# A nanobody against a Rhodothermus marinus nucleotidyltransferase family protein

The surface covered by this nanobody included a helix near the target's N terminus and a largely hydrophobic strand far along its sequence. The target was a nucleotidyltransferase family protein from Rhodothermus marinus. All structures and binding outcomes here were computed, with no affinity measurements behind them.

Target sequence: MQTNTVELAEVLRQAVAILKAFGVRKVVLFGSAARGKPEISLQLGDLDLACEGLPATRFFEALGRLLRTLPIPVDLIDLEDPALPQTLRARVLQEGIILYEEDTPDAASVGN

Starting nanobody: QVQLVESGGGVVQAGGSLRLSCAASGSLFNLIAMAWYRQAPGNVRRLVAAIVPALDRINYEDSVRGRFTISRDNAENTVSLQMNSLKPEDTAIYYCNVLRYDNGRGSKENSWGQGTQVTVSS

Computed backbone of the complex, before any changes:
């Protein structure tokens, strides 16, 4: 179905689906509470996403897919990037909202 | 601009319960999340629980999972945090948060309440 208005629910679902297709294990939405990001010169995006499980060699491919597919600008950071300042990583994990997290096969998916 | 008013904090003995309430006024258009954060003295503000309506997801910090329940009353734009089996380490100022997408700015907007103190005595 086509609409003339950006539907945020669909945007969030699409973003998660794209990142899952790249093998991402965790997607975190982090807020503007990290505004000014002086540790990293991150662009202020409309949708700030962080992930775990994205192969470093596919980072720009994944970001490109998000930017081409979603109707609003997206920022993406790799929480497993060794160059990511630990203070920023900690802040994202402490403040962020998990949009997706893969259950481990041993613990979550079987042990319900 | 969303205004948030928290209530329900107080002093309680370990093992006790409290229910925090947060009334939101203003537009909740393009709502991303409604959440509770907490901040203990000398520490950073941390996520306690969040609702993401678009994804039907609820987040809990590991230390509160199974003890705290976040819920939303859409009719009254109220988000609540039921806090059971309270421990002294739950002592903190609890803040209500609403995150929405602001079409005018083209970015996310965080709205914060004033905070409500929760003190758990042993």
């Amino acid at each position: 179905m086509q609409t003339n208005t950006v539907e945020l629910a669909e945007v969030l679902r699409q973003a998660v689906a794209i990142l899952k297709a790249f093998g991402v294990r965790k997607v975190v939405l982090f807020g503007s509470a990290a505004r000014g990001k002086p540790e990293i010169s991150l662009q202020l995006g409309d949708l700030d996403l962080a992930c775990e499980g994205l192969p470093a060699t596919r980072f720009f491919e994944a970001l490109g897919r998000l930017l081409r597919t979603l109707p609003i600008p997206v920022d993406l950071i790799d929480l497993e990037d060794p160059a990511l300042p630990q203070t920023l990583r900690a802040r994202v994990l402490q403040e962020g909202i998990i949009l997706y997290e893969e259950d481990t096969p041993d613990a979550a998916s079987v042990g319900n | 601009q969303v205004q948030l008013v928290e209530s329900g904090g107080g002093v309680v003995q370990a093992g006790g319960s409290l229910r925090l309430s947060c009334a939101a006024s203003g537009s909740l258009f393009n709502l991303i999340a409604m959440a509770w954060y907490r901040q203990a003295p000398g520490n950073v503000r941390r996520l306690v629980a969040a609702i993401v309506p678009a994804l039907d997801r609820i987040n809990y910090e590991d230390s509160v999972r199974g003890r705290f329940t976040i819920s939303r009353d859409n009719a009254e734009n109220t988000v609540s945090l039921q806090m059971n089996s309270l421990k002294p380490e739950d002592t903190a100022i609890y803040y209500c948060n609403v995150l929405r997408y602001d079409n005018g700015r083209g970015s996310k907007e965080n709205s914060w309440g004033q905070g409500t103190q929760v003190t758990v005595s042993s």

Residues are numbered sequentially along each chain, without an antibody numbering scheme. Initially, the binder's CDR1 rested on target Leu8, while CDR2 spanned the helix (Ala9, Leu12, Arg13) and the strand (Ile97 to Tyr100). CDR3 reached target Leu8, Phe30, Ser32, Asp48 and Ile72, and the framework met target Gln94 and Glu95. Each mutant was made from, and compared with, the best design so far.

## The target strand and the CDR3 contacts

R57V, in CDR2, left predicted affinity about the same. The arginine had hydrogen-bonded to the backbone of target Leu99 and packed against Leu99 and Tyr100, whereas the shorter valine only grazed the strand. New packing between binder Leu47 and target Ile97 may have compensated. The starting design was retained.

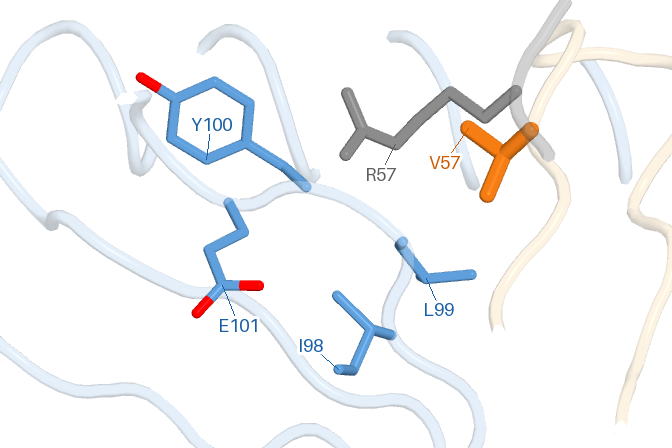
R57V beside target Ile98 to Glu101, with the old side chain gray, the new one orange and target residues blue. In every panel, a dashed line is a polar contact in that particular model; some don't hold up in repeat predictions, and the text doesn't count them.

With N59F in CDR2 and N110G in CDR3, predicted affinity fell sharply, and no reliable binding arrangement emerged. Binder Asn59 had hydrogen-bonded to the backbone of target Ile98, and binder Asn110 to target Ser32. Neither replacement has a side chain that can hydrogen-bond, a plausible cause, although their effects could not be separated.

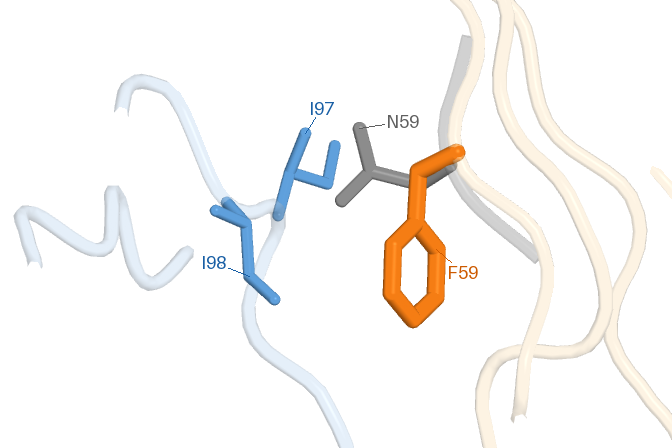
N59F near target Ile97 and Ile98, overlaid on the earlier pose.

L99F, in the binder's CDR3, ranked essentially level. The larger ring turned a glancing contact with target Leu29 into real packing, but binder Lys108 lost its hydrogen bond to the backbone of target Phe30. The two effects may have cancelled, and the substitution was not kept.

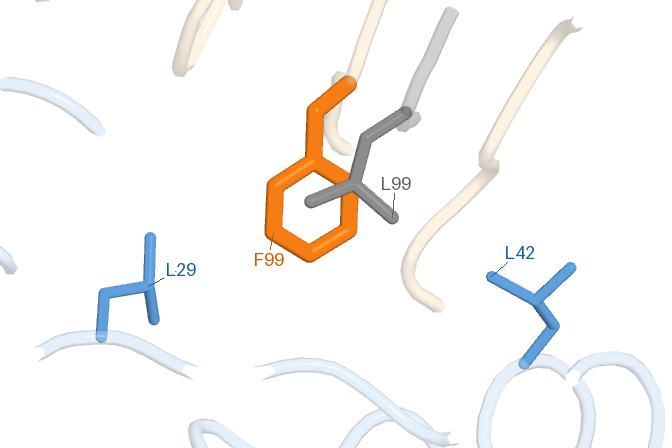
L99F with target Leu29 and Leu42.

Combining I58L in CDR2 with G106N in CDR3 made the modelled interaction stronger. The contacts did not explain why. Binder Leu58 merely brushed target Asp106, binder Asn106 lacked the glycine's faint contact with target Asp46, and binder Val52 stopped packing on target Leu99. This mutant became the best design so far.

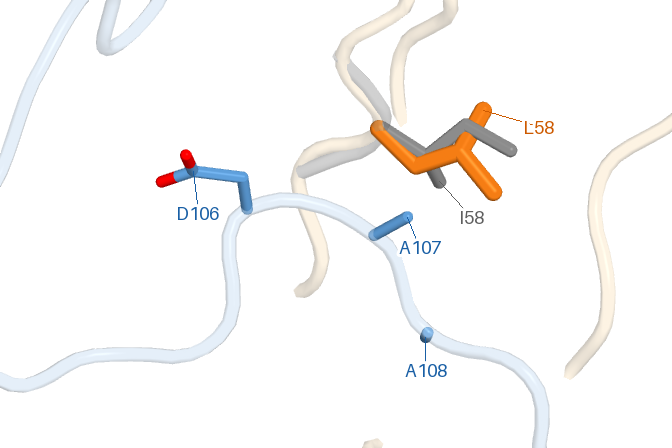
I58L near target Asp106 to Ala108, with the old binder overlaid on the new pose.

## CDR2 and its neighbouring loops

Predicted affinity decreased greatly with V52S in CDR2 and Y101M in CDR3, and the model could not place the binder with certainty. Binder Tyr101 had packed against target Leu8, Gly45 and Ile72, while Val52 lay lightly against target Ile97 and Leu99. Losing a broad aromatic ring could have been costly, as could putting a hydroxyl beside hydrophobic residues.

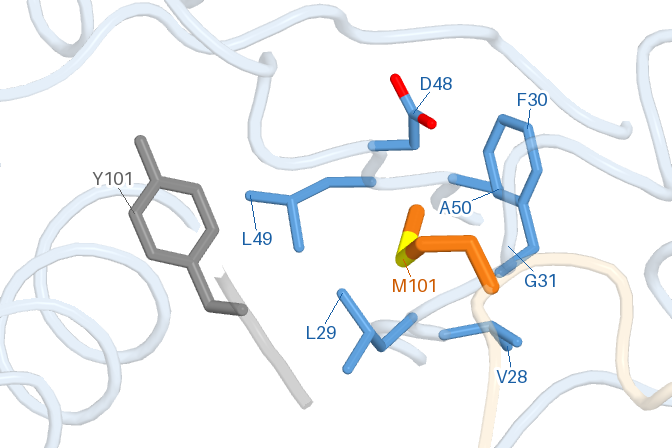
Y101M overlaid on the earlier pose, with target Val28 to Gly31 and Asp48 to Ala50.

The CDR2 pair A50V and L58I ranked far worse, leaving the binding geometry uncertain. Binder Ala50 had just reached target Ile97, so a branched valine may have crowded that spot. L58I restored the starting residue near target Asp106, which cast more suspicion on the valine without isolating it.

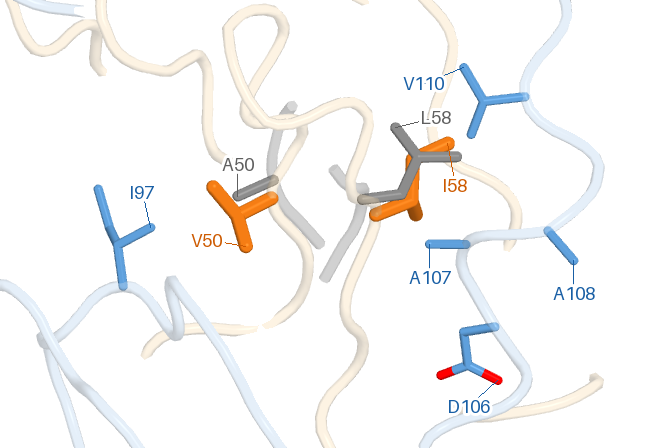
A50V and L58I with target Ile97, Asp106 to Ala108 and Val110.

A50E together with R57G weakened the modelled interaction severely, and no dependable pose was found. Glutamate brought bulk and charge close to target Ile97. Glycine removed an arginine that, in this background, packed on target Ile98 and Leu99 and hydrogen-bonded to the Ile98 backbone. Either could have disrupted recognition of the strand.

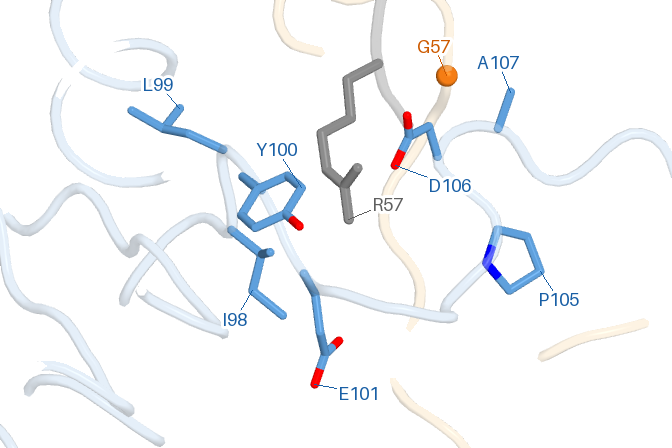
R57G overlaid on the earlier pose, near target Ile98 to Glu101 and Pro105 to Ala107.

For N30Y in CDR1 with L58F in CDR2, predicted affinity fell steeply and the complex was poorly defined. Binder Asn30 had packed on target Leu8, and Leu58 had only skimmed target Asp106. Both positions received large rings, which one or both sites may have been unable to accommodate.

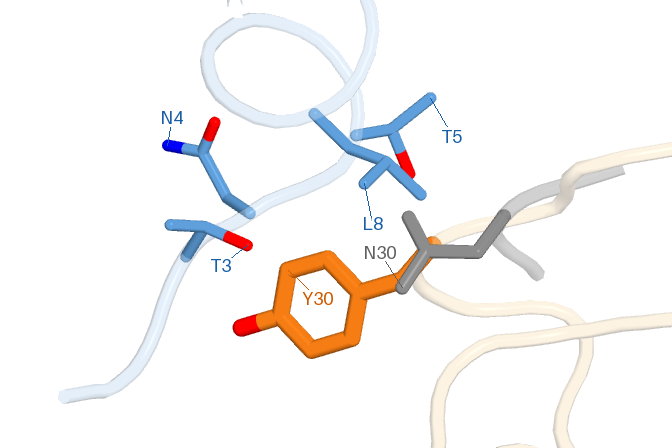
N30Y beside target Thr3, Asn4, Thr5 and Leu8.

The mutant carrying L55R and L58I also ranked much worse, with no trustworthy placement. Binder Leu55 had bridged helix and strand by packing on target Leu12, Arg13 and Leu99. Arginine would put a positive charge into this mostly hydrophobic site, next to Arg13. That seemed a likelier cause than the return to Ile58, though it was not tested alone.

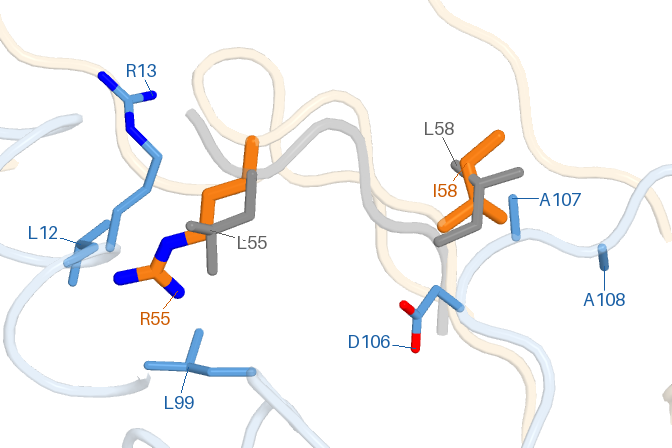
L55R and L58I overlaid on the earlier pose, with target Leu12, Arg13, Leu99 and Asp106 to Ala108.

When R57V was made on the design containing Leu58 and Asn106, predicted affinity decreased. Valine gave up the hydrogen bond to target Ile98 and most of the strand packing. The pose shifted, and binder Lys108 lost its salt bridge with target Asp48. Binder Leu47 and Val52 gained packing on target Ile97 and Leu99, respectively, apparently too little to compensate. A substitution that had been neutral in one background was thus unfavorable in another.

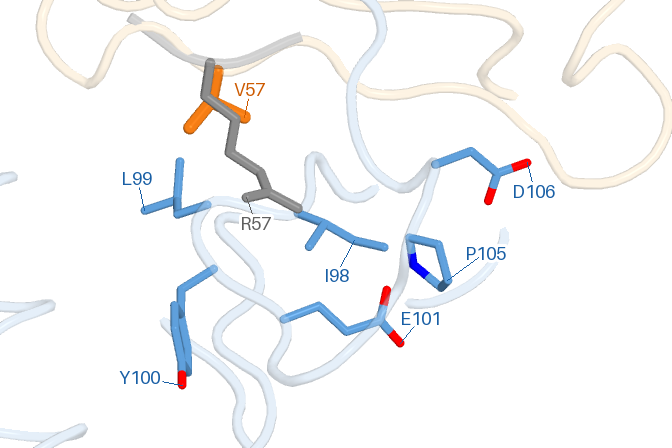
R57V with target Ile98 to Glu101, Pro105 and Asp106.

A54K in CDR2 plus L99I in CDR3 made the modelled interaction much weaker, with no convincing pose. Binder Ala54 had packed on target Ala9 and hydrogen-bonded through its backbone to target Arg13. A long, positive lysine may have fitted poorly so close to the helix. Binder Leu99 had only grazed target Leu29 and Ile97, but an effect of the isoleucine could not be excluded.

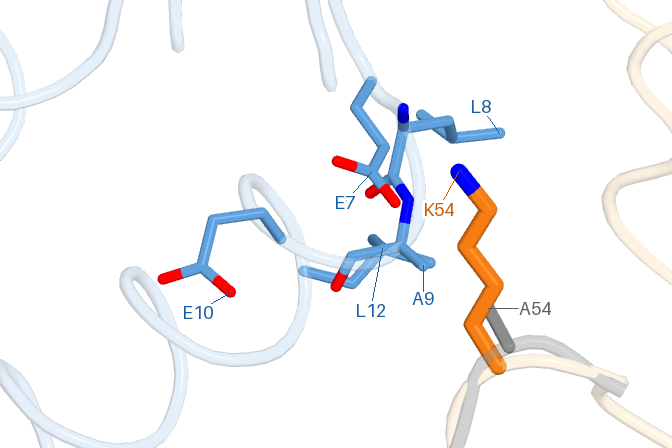
A54K overlaid on the earlier pose, beside target Glu7 to Glu10 and Leu12.

V52F in CDR2, paired with N103V in CDR3, brought a large fall in predicted affinity and left the binder's position unresolved. Binder Val52 had been in slight contact with target Ile97 and Leu99, and Asn103 with target Asn4. The phenylalanine may have been too large beside the strand, since a light contact need not mean spare room. The valine's share remained unknown.

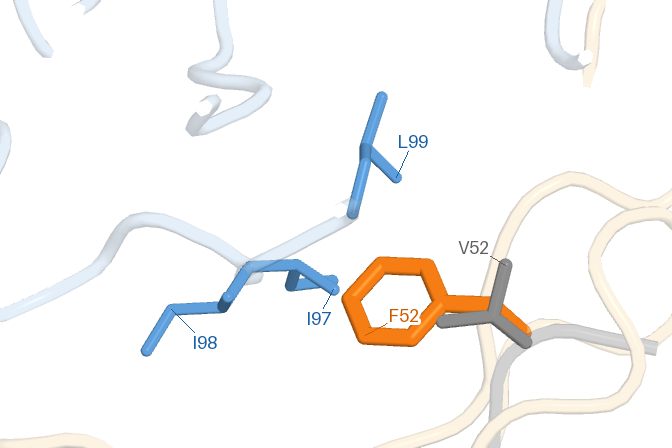
V52F overlaid on the earlier pose, against target Ile97 to Leu99.

## The patches around target Leu8 and Ile97

With A33S in CDR1 and N103F in CDR3, predicted affinity rose. Serine, like alanine, only brushed target Ile97. Phenylalanine replaced a marginal contact with target Asn4 by packing on target Leu8 and Ile72, hydrophobic partners well suited to a ring. Binder Leu47 and Asn59 also gained packing on target Ile97, and Val52 on target Leu99. The contacts pointed toward Phe103, but neither substitution was tested alone, and both were carried forward.

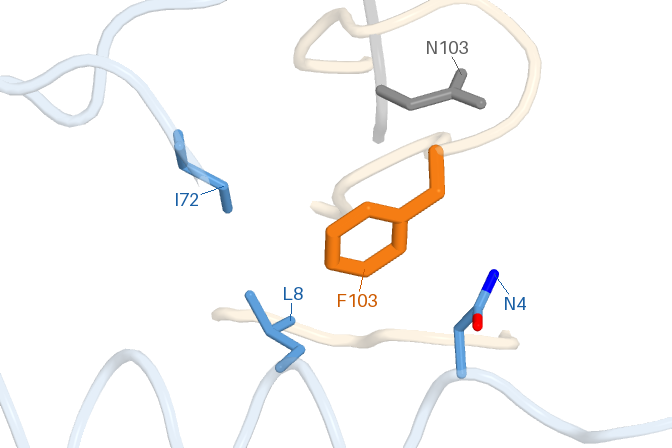
N103F with target Asn4, Leu8 and Ile72, the old binder overlaid on the new pose.

N30G combined with R57V ranked far worse, and no well-defined complex was obtained. Glycine removed the side chain that packed on target Leu8. Binder Arg57 had by now added a salt bridge with target Asp106 to its strand packing and hydrogen bond, and valine could supply neither polar interaction. Weakening the helix and strand contacts together may have been too much.

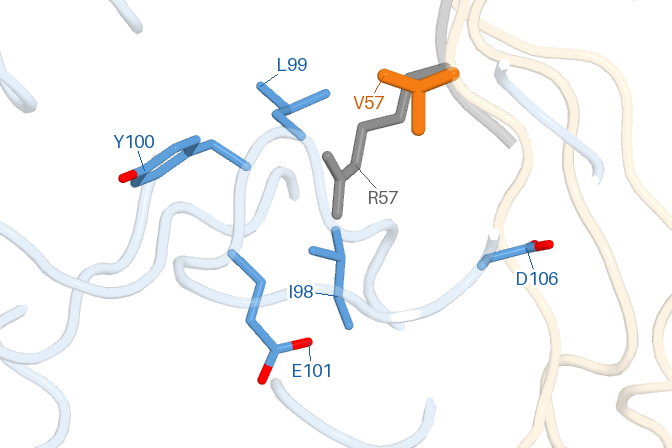
R57V near target Ile98 to Glu101 and Asp106.

The single substitution S33L, in CDR1, increased predicted affinity. Leucine packed on target Ile97, which serine had scarcely reached, consistent with a benefit from burying more nonpolar surface. The pose also moved. Binder Asn30 gained a hydrogen bond to the backbone of target Leu8, and Ala54 gained packing on target Leu12. In the framework, Tyr37 exchanged its contacts with target Glu95 for packing on target Ala34, and Leu47 lost its backbone hydrogen bond with target Gln94. This mutant became the best design so far.

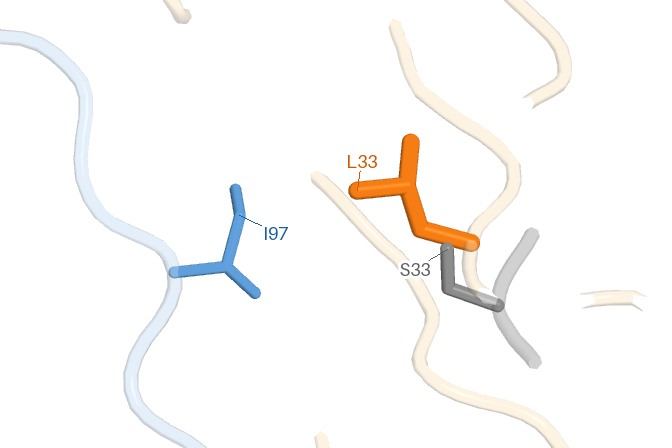
S33L beside target Ile97.

N30G with the CDR2 substitution D56E lowered predicted affinity greatly. Glycine lost the hydrogen bond and most of the packing at target Leu8, whereas neither acidic residue at binder position 56 made steady target contact. Binder Phe103 also lost packing on target Val6, and Tyr37 on target Ala34, although Arg57 regained a hydrogen bond to the target Ile98 backbone. The loss of Asn30 was the likelier cause, though not an isolated one.

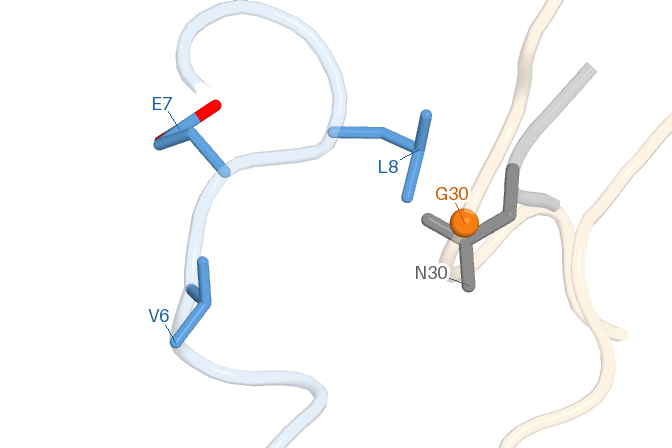
N30G beside target Val6 to Leu8.

## The assembled interface

The best design overall was the S33L mutant, which differed from the start by A33L, I58L, N103F and G106N. It ranked far better than the starting nanobody, and its interface was predicted with confidence.

Final nanobody: QVQLVESGGGVVQAGGSLRLSCAASGSLFNLILMAWYRQAPGNVRRLVAAIVPALDRLNYEDSVRGRFTISRDNAENTVSLQMNSLKPEDTAIYYCNVLRYDFGRNSKENSWGQGTQVTVSS

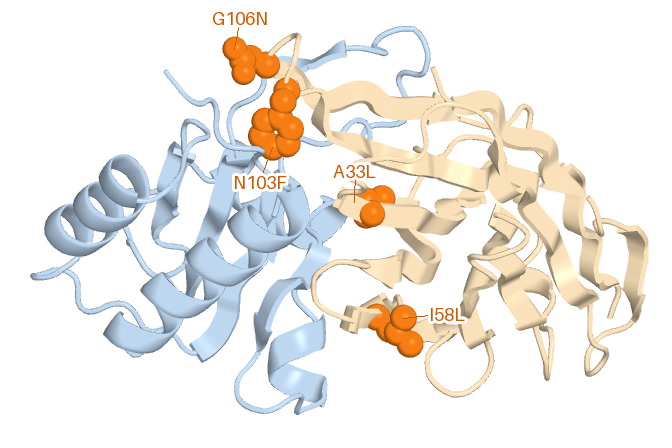
The final complex, with the target pale blue, the binder pale orange and side chains that differ from the start as orange spheres.

The predictions favored hydrophobic coverage of two target patches. Around target Leu8 and Ile72, the binder's aromatic Tyr101 and Phe103 supplied packing, with Ile32 and the hydrogen-bonding Asn30 also on Leu8. Along target Ile97 to Leu99, the preferred binder side chains were aliphatic: Leu33, Leu47, Val52 and Leu55, with a small Ala54 against the helix. Of the retained substitutions, only the leucine at position 33 showed its benefit on its own.

Polar contacts completed the modelled interface. Binder Asn59 hydrogen-bonded to the target strand, beside the long Arg57 side chain. CDR3 made backbone hydrogen bonds with target Ser41, Gln43 and Gly45, and its Lys108 formed a salt bridge with target Asp48.

The predictions argued against shortening binder residue 57 in the improved designs. More tentatively, because the evidence came from paired substitutions, they disfavored glycine or tyrosine at 30, larger residues at 50, serine or phenylalanine at 52, positive charges at 54 and 55, and replacing Asn59, Tyr101 or Asn110.